The target is a bacterial cold-shock protein: MAERETGTVKWFSNEKGYGFIVAEERDEDLFVHYSEIDADGFKSLEENDRVEFSVGHTDKGPNAQEVRVIG

The starting antibody Fv, numbered sequentially along each chain: VH: QVQLVQSGAEVKKPGASVKVSCKASGYTSTYFAINWMRQAPGQGLEWMGWITSYGGRTTYADKFQGRVTFTLDTSISTAYMELSRLRSDDTAVYYCARADSYGDIIQPVLEIWGQGTLVTVSS VL: DVVMTQSPLSLPVTLGQPASISCRSSQSLRLTDGVSLLHWYLQKPGQSPQLLIYLTSYRDSGVPDRFSGSGSGTDFTLKISRVEAEDVGVYYCMQNLDSSGTFGQGTKLEIK

Modelled complex:
């Protein structure tokens, strides 16, 4: 079962389909792709959304996965 | 807390080269880009280009293309900028700044800056 | 190349009073979704530049809320609602459309 972390959306571009999250427990910002957004309908995030996610690891770097807005 | 520490001041003659280092300290991701800027005395900031940790890819501002080289040594968390064929108008403080990345995707903002390195080119 | 033009270049201000700095680009910095790739940096005397505002209007972590950014397309404004002594320095706007960068000339803010 993947551990869940929390953070705040730094920015997200609907045009590019990605953005970055400031993670509470990490020094680096985490990449988020729209396909990882756990929402009904249009998958998007807004600056300052509080989010919950798990962290994946790729050869491009860490990313936020199964991202859900919680506040 | 990530910090960038740059090498010390340099004095060079016209025609020489200079190599400035920029070492990351603290816990750091291995997924980043280093931007280089300079600031001539009494002047504004000028962007020189960047290098990514992903494949060592570089982009150089047109003004510096052919004279500047960026390199990374990830084993010691250090980036380098080498500027060749120095002229007196290359006298400036040179800055490095770090942006987090994901592959080729570089964040557009420069949150962490080095302290600057004065390079003086005099005849 | 994108040209960034700041005004004023010198800005003397009385403590506690507002300040406003303009930045204009030679090309639109707007993306399709209304986001503009325009950022503001402050260089305090003797220090490296520090990020204040990114993507036109978002404050970087730890930046006081007396700083605000606005604008779109080609015209951008940084406002300080009440200037403090610690706000002295040179303010730069910066664009990085297509992963290249251009700074404005800078605006030197001084206390009268």
């Amino acid at each position: 079962m993947a551990e869940r972390e929390t953070g705040t959306v730094k920015w997200f571009s609907n045009e590019k389909g990605y953005g970055f999250i400031v993670a509470e427990e990490r020094d680096e910002d985490l990449f988020v792709h729209y396909s990882e957004i756990d929402a009904d309908g249009f998958k998007s995030l807004e600056e300052n959304d509080r989010v919950e996610f798990s962290v994946g690891h790729t050869d491009k770097g860490p990313n936020a996965q199964e991202v859900r807005v919680i506040g | 807390q990530v910090q960038l520490v740059q090498s010390g001041a340099e004095v060079k003659k016209p025609g020489a080269s200079v190599k400035v280092s920029c070492k990351a300290s603290g816990y750091t991701s291995t997924y980043f880009a280093i931007n280089w800027m300079r600031q001539a005395p009494g002047q504004g900031l000028e962007w020189m280009g960047w290098i990514t940790s992903y494949g060592g890819r570089t982009t150089y501002a047109d003004k510096f293309q052919g004279r500047v080289t960026f390199t990374l040594d990830t084993s010691i968390s250090t980036a380098y900028m080498e500027l060749s064929r120095l002229r007196s108008d290359d006298t400036a403080v040179y800055y490095c700044a770090r942006a987090d990345s994901y592959g080729d995707i570089i964040q557009p903002v420069l949150e962490i800056w080095g302290q600057g390195t004065l390079v003086t080119v005099s005849s | 190349d994108v040209v960034m033009t700041q005004s004023p270049l010198s800005l003397p201000v009385t403590l506690g009073q507002p300040a406003s700095i303009s930045c204009r680009s030679s090309q639109s910095l707007r993306l399709t979704d209304g986001v503009s790739l325009l950022h503001w940096y402050l260089q305090k005397p003797g220090q490296s530049p520090q990020l204040l505002i990114y993507l036109t209007s978002y404050r970087d972590s730890g930046v006081p809320d007396r700083f605000s950014g606005s604008g779109s397309g080609t015209d951008f404004t940084l406002k300080i609602s009440r200037v403090e002594a610690e706000d002295v320095g040179v303010y730069y706007c910066m664009q990085n459309l297509d992963s290249s960068g251009t700074f404005g000339q800078g605006t030197k803010l001084e206390i009268k």

Every structure and outcome here is computed, and none comes from a measurement.

## Trial 1: Heavy-chain 31

What does heavy-chain Y31D do in CDR-H1?

Result: The variant is a far poorer predicted binder than the start, which remains the baseline. The tyrosine rests against target K60, G61 and P62, a surface that a short, charged aspartate probably cannot cover. The new complex cannot be modelled reliably.

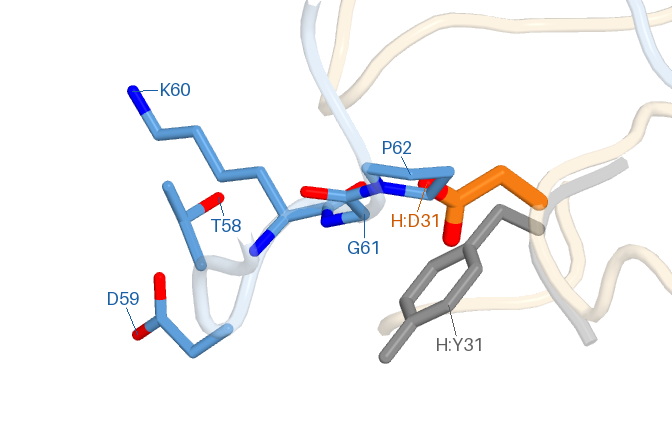
Heavy-chain Y31D overlaid on the baseline pose near target K60, G61 and P62, with the old side chain gray, the new one orange and the target blue. These views use one predicted model apiece and draw its polar contacts as dashes; the discussion ignores those that don't recur across predictions.

## Trial 2: Light-chain 31

How does light-chain L31H fare in CDR-L1?

Result: It is a comparable predicted binder, and the baseline stays. Leucine lies against target K16, whereas histidine only grazes target S13 and K16. Light-chain T32 also loses its backbone hydrogen bond to target E15, so neither original contact seems essential.

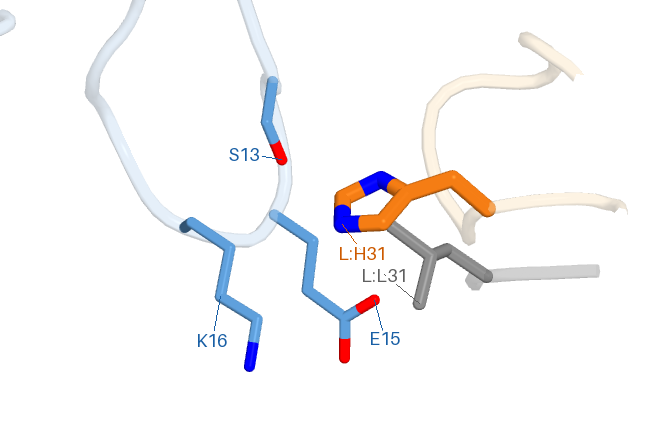
Light-chain L31H beside target S13, E15 and K16.

## Trial 3: Light-chain 32

What about the neighboring substitution, light-chain T32H?

Result: This makes a much poorer predicted binder. Threonine sits against target E15 and hydrogen-bonds to it through both backbone and side chain. The bulkier histidine may not fit that arrangement, though its placement is uncertain.

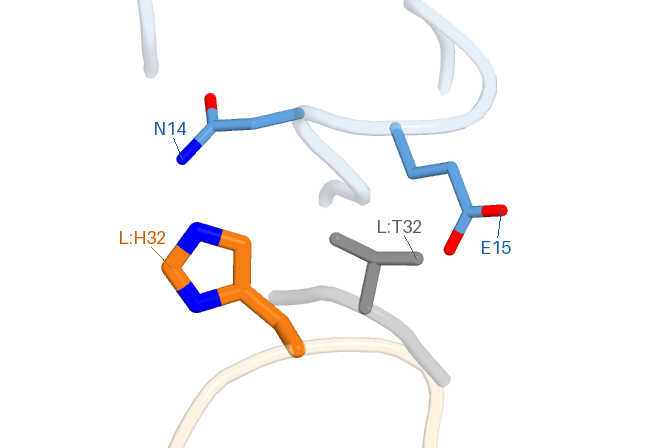
Light-chain T32H overlaid on the baseline pose near target N14 and E15.

## Trial 4: CDR-H3 and CDR-L1

What happens with heavy-chain Y102F + Q107T + E111D and light-chain L31Y?

Result: Together they give a far poorer predicted binder, with no dependable pose. In the baseline, heavy-chain Y102 hydrogen-bonds to target T58, heavy-chain Q107 to target W11 and D29, and heavy-chain E111 forms a salt bridge with target K10. Removing a hydroxyl and shortening side chains could break these links, but no single substitution can be blamed.

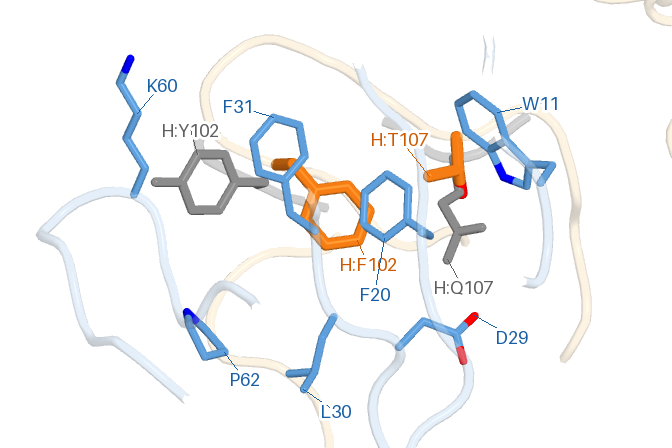
Heavy-chain Y102F + Q107T overlaid on the baseline pose near target W11, F20, D29 and F31.

## Trial 5: Light-chain 33

Does light-chain D33N in CDR-L1 make a difference?

Result: The design is about as good a predicted binder, and aspartate is retained. Aspartate hydrogen-bonds to target S13 and the N14 backbone, while asparagine bonds to the target F12 backbone and leans on N14. Elsewhere, heavy-chain S29 gains a hydrogen bond to target E28, and light-chain T32 loses one to target E15. These exchanges, along with removing a negative charge near E15, seem to balance out.

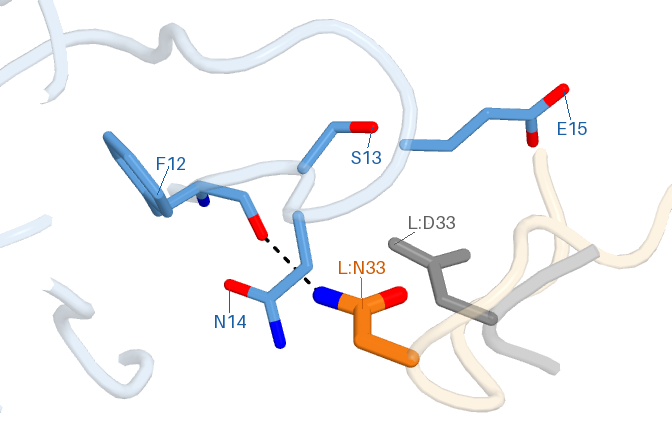
Light-chain D33N beside target F12, S13, N14 and E15.

## Trial 6: Heavy-chain 100

What follows from heavy-chain D100V in CDR-H3?

Result: Valine makes a better predicted binder and enters the baseline. Both residues contact target E28. Aspartate also hydrogen-bonds to the backbone of target D29, but brings its negative charge close to that acidic residue. Relieving the repulsion plausibly outweighs losing the bond.

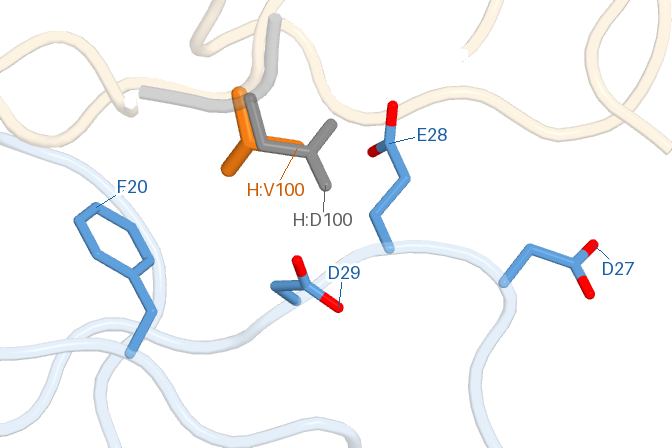
Heavy-chain D100V beside target F20, D27, E28 and D29.

## Trial 7: Light-chain 58

How does the design respond to light-chain Y58L in CDR-L2?

Result: It is a better predicted binder and becomes the baseline. The aromatic tyrosine and the smaller leucine both rest against target E47, so the contacts do not explain the gain.

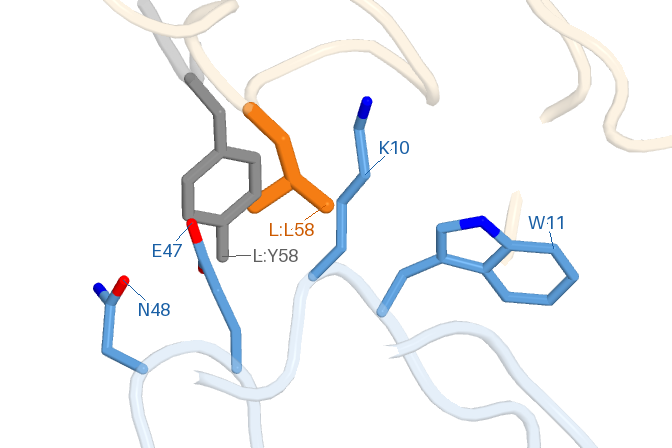
Light-chain Y58L beside target K10, W11, E47 and N48.

## Trial 8: CDR-H1, CDR-H3 and CDR-L1

What comes of heavy-chain S29N + V109F with light-chain L29G + V35K?

Result: The combination is a better predicted binder, and all four substitutions carry forward. None of the replaced residues touches the target consistently. Heavy-chain F109 now packs against target K10 and W11, while heavy-chain N29 brushes target P62, light-chain K35 brushes target E47, and light-chain G29 makes no lasting contact. Heavy-chain T30 also settles against target E28, and heavy-chain P108 eases off target W11.

An aromatic ring suits a tryptophan and the hydrocarbon stem of a lysine, but this trial does not isolate its contribution.

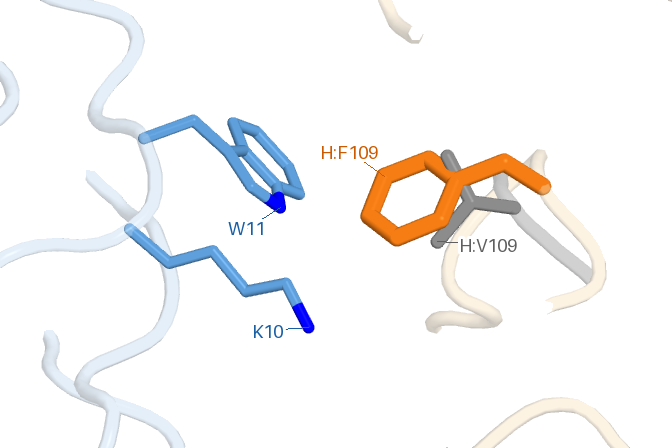
Heavy-chain V109F beside target K10 and W11.

## Trial 9: Light-chain 33

What does light-chain D33E do?

Result: Glutamate yields a far poorer predicted binder that cannot be placed with confidence. The baseline aspartate hydrogen-bonds to the backbone of target N14. Since the similarly sized asparagine is tolerated on an earlier baseline, length probably matters more here than charge.

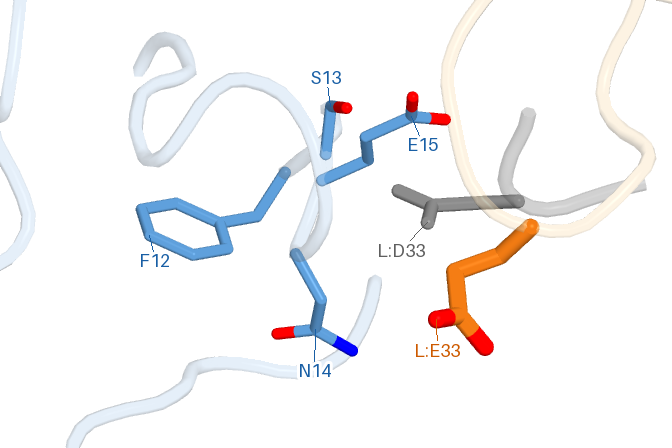
Light-chain D33E overlaid on the baseline pose near target S13, N14 and E15.

## Trial 10: Heavy-chain 102

How does heavy-chain Y102F fare on its own?

Result: It is a much poorer predicted binder, and its pose is unresolved. This CDR-H3 tyrosine nestles against target F31 and K60 through N63, and hydrogen-bonds to target T58. Phenylalanine lacks only the hydroxyl, which suggests that this bond helps anchor the loop.

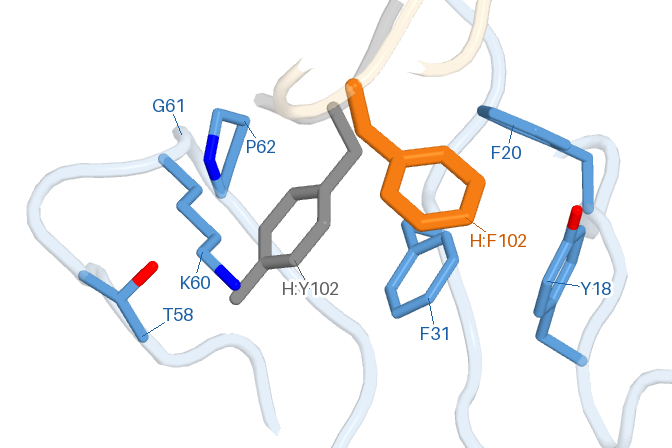
Heavy-chain Y102F overlaid on the baseline pose near target F31, T58, K60 and P62.

## Trial 11: Heavy-chain 102

And what of heavy-chain Y102L?

Result: Leucine also gives a far poorer predicted binder than the baseline, with no trustworthy pose. It has neither the hydroxyl for target T58 nor a flat ring for target F31 and P62. Hydrophobicity alone appears insufficient.

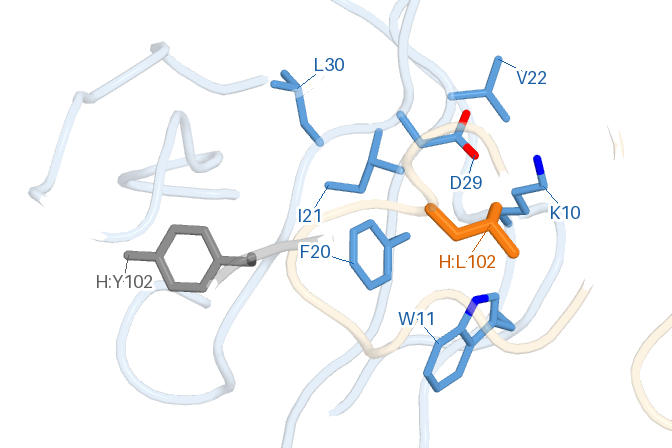
Heavy-chain Y102L overlaid on the baseline pose, with target W11, F20 and D29.

## Trial 12: CDR-H1, CDR-H3 and CDR-L2

What happens with heavy-chain Y31N + V100I + Y102F and light-chain L58Q?

Result: This set is a far poorer predicted binder, and its contacts are uncertain. It removes the heavy-chain Y31 ring from target K60 and G61 and alters side chains facing target E28 and E47. Heavy-chain Y102F is damaging alone and could account for the drop, leaving the others' effects unknown.

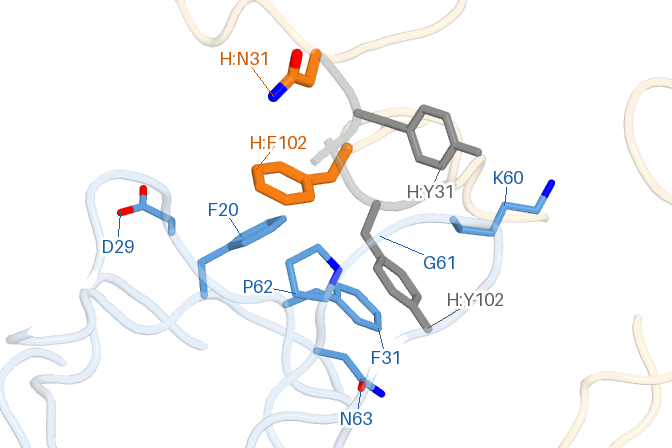
Heavy-chain Y31N + Y102F beside target F31, K60, G61 and P62.

## Trial 13: Heavy-chain 108

What is the effect of heavy-chain P108E in CDR-H3?

Result: A much poorer predicted binder emerges, without a reliable pose. Proline only skims target W11, so lost contact explains little. Its rigidity may shape the loop, or another negative charge may be unwelcome on this acidic target.

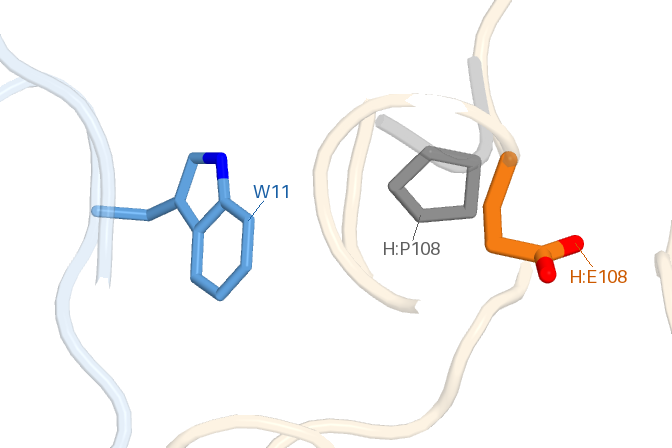
Heavy-chain P108E overlaid on the baseline pose near target W11.

## Trial 14: Heavy-chain 30

How does heavy-chain T30N fare in CDR-H1?

Result: The variant is a far poorer predicted binder. Threonine lies against target E28 and P62, while asparagine holds no consistent contact. Heavy-chain Y102 gains a hydrogen bond to target N63, but heavy-chain G103 loses its backbone bond to target K60, and heavy-chain Q107 loses its hold on target W11 and F20. The disturbance seems to spread into CDR-H3.

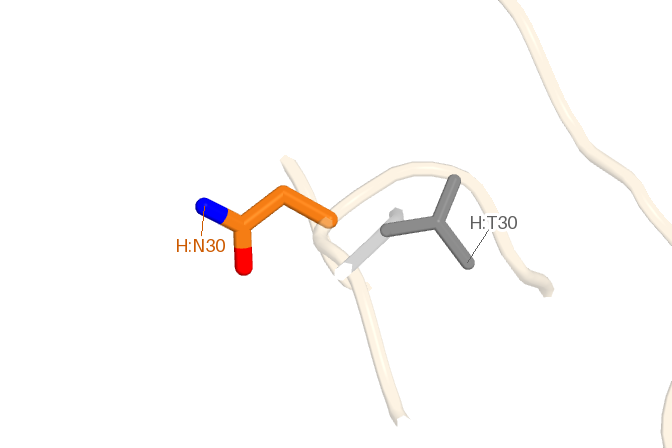
Heavy-chain T30N, with the old binder overlaid on the new pose and no target residue close enough to draw.

## Trial 15: Heavy-chain 100

What does heavy-chain V100Y do?

Result: Tyrosine makes a poorer predicted binder, so valine stays. Valine lightly touches target F20, E28 and D29, whereas tyrosine presses against E28 and D29 and hydrogen-bonds to the target D27 backbone. Heavy-chain Y31 gains contact with target P62, but heavy-chain T30 leaves target E28 and P62, and heavy-chain R98 loses its salt bridge to target E28. The large ring apparently displaces more useful contacts than it adds.

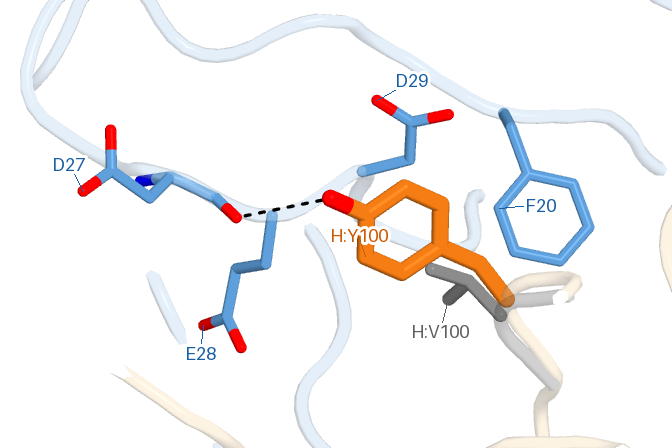
Heavy-chain V100Y beside target F20, D27, E28 and D29.

## What the predictions favor

The best design comes from trial 8 and is a far better predicted binder than the start, with a confidently modelled interface. It carries heavy-chain S29N + D100V + V109F and light-chain L29G + V35K + Y58L.

Its sequence is: VH: QVQLVQSGAEVKKPGASVKVSCKASGYTNTYFAINWMRQAPGQGLEWMGWITSYGGRTTYADKFQGRVTFTLDTSISTAYMELSRLRSDDTAVYYCARAVSYGDIIQPFLEIWGQGTLVTVSS VL: DVVMTQSPLSLPVTLGQPASISCRSSQSGRLTDGKSLLHWYLQKPGQSPQLLIYLTSLRDSGVPDRFSGSGSGTDFTLKISRVEAEDVGVYYCMQNLDSSGTFGQGTKLEIK

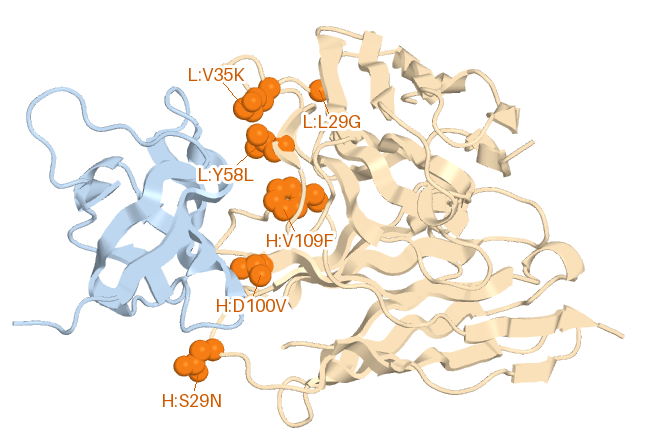
The final complex, with the target pale blue, the binder pale orange and side chains that differ from the start as orange spheres.

The predictions favor an interface centered on the heavy chain's CDR-H3. There, Y102 supplies a ring for target F31 and K60 through N63, plus a hydroxyl for target T58. In the same loop, hydrophobic I105 and F109 cover target aromatics, Q107 hydrogen-bonds to target W11 and D29, and R98 and E111 pair with target E28 and K10, respectively. Position 100 does best with a compact, uncharged valine.

Around this core, the models favor heavy-chain T30 against target E28 and P62, and aromatic heavy-chain Y31 against target K60 and G61. Short polar residues suit light-chain 32 and 33, beside target N14 and E15, and leucine suits light-chain 58.

They disfavor an acid or a bulky ring at heavy-chain 100, an acid at heavy-chain 31 or 108, longer side chains at light-chain 32 or 33, and loss of the heavy-chain Y102 hydroxyl.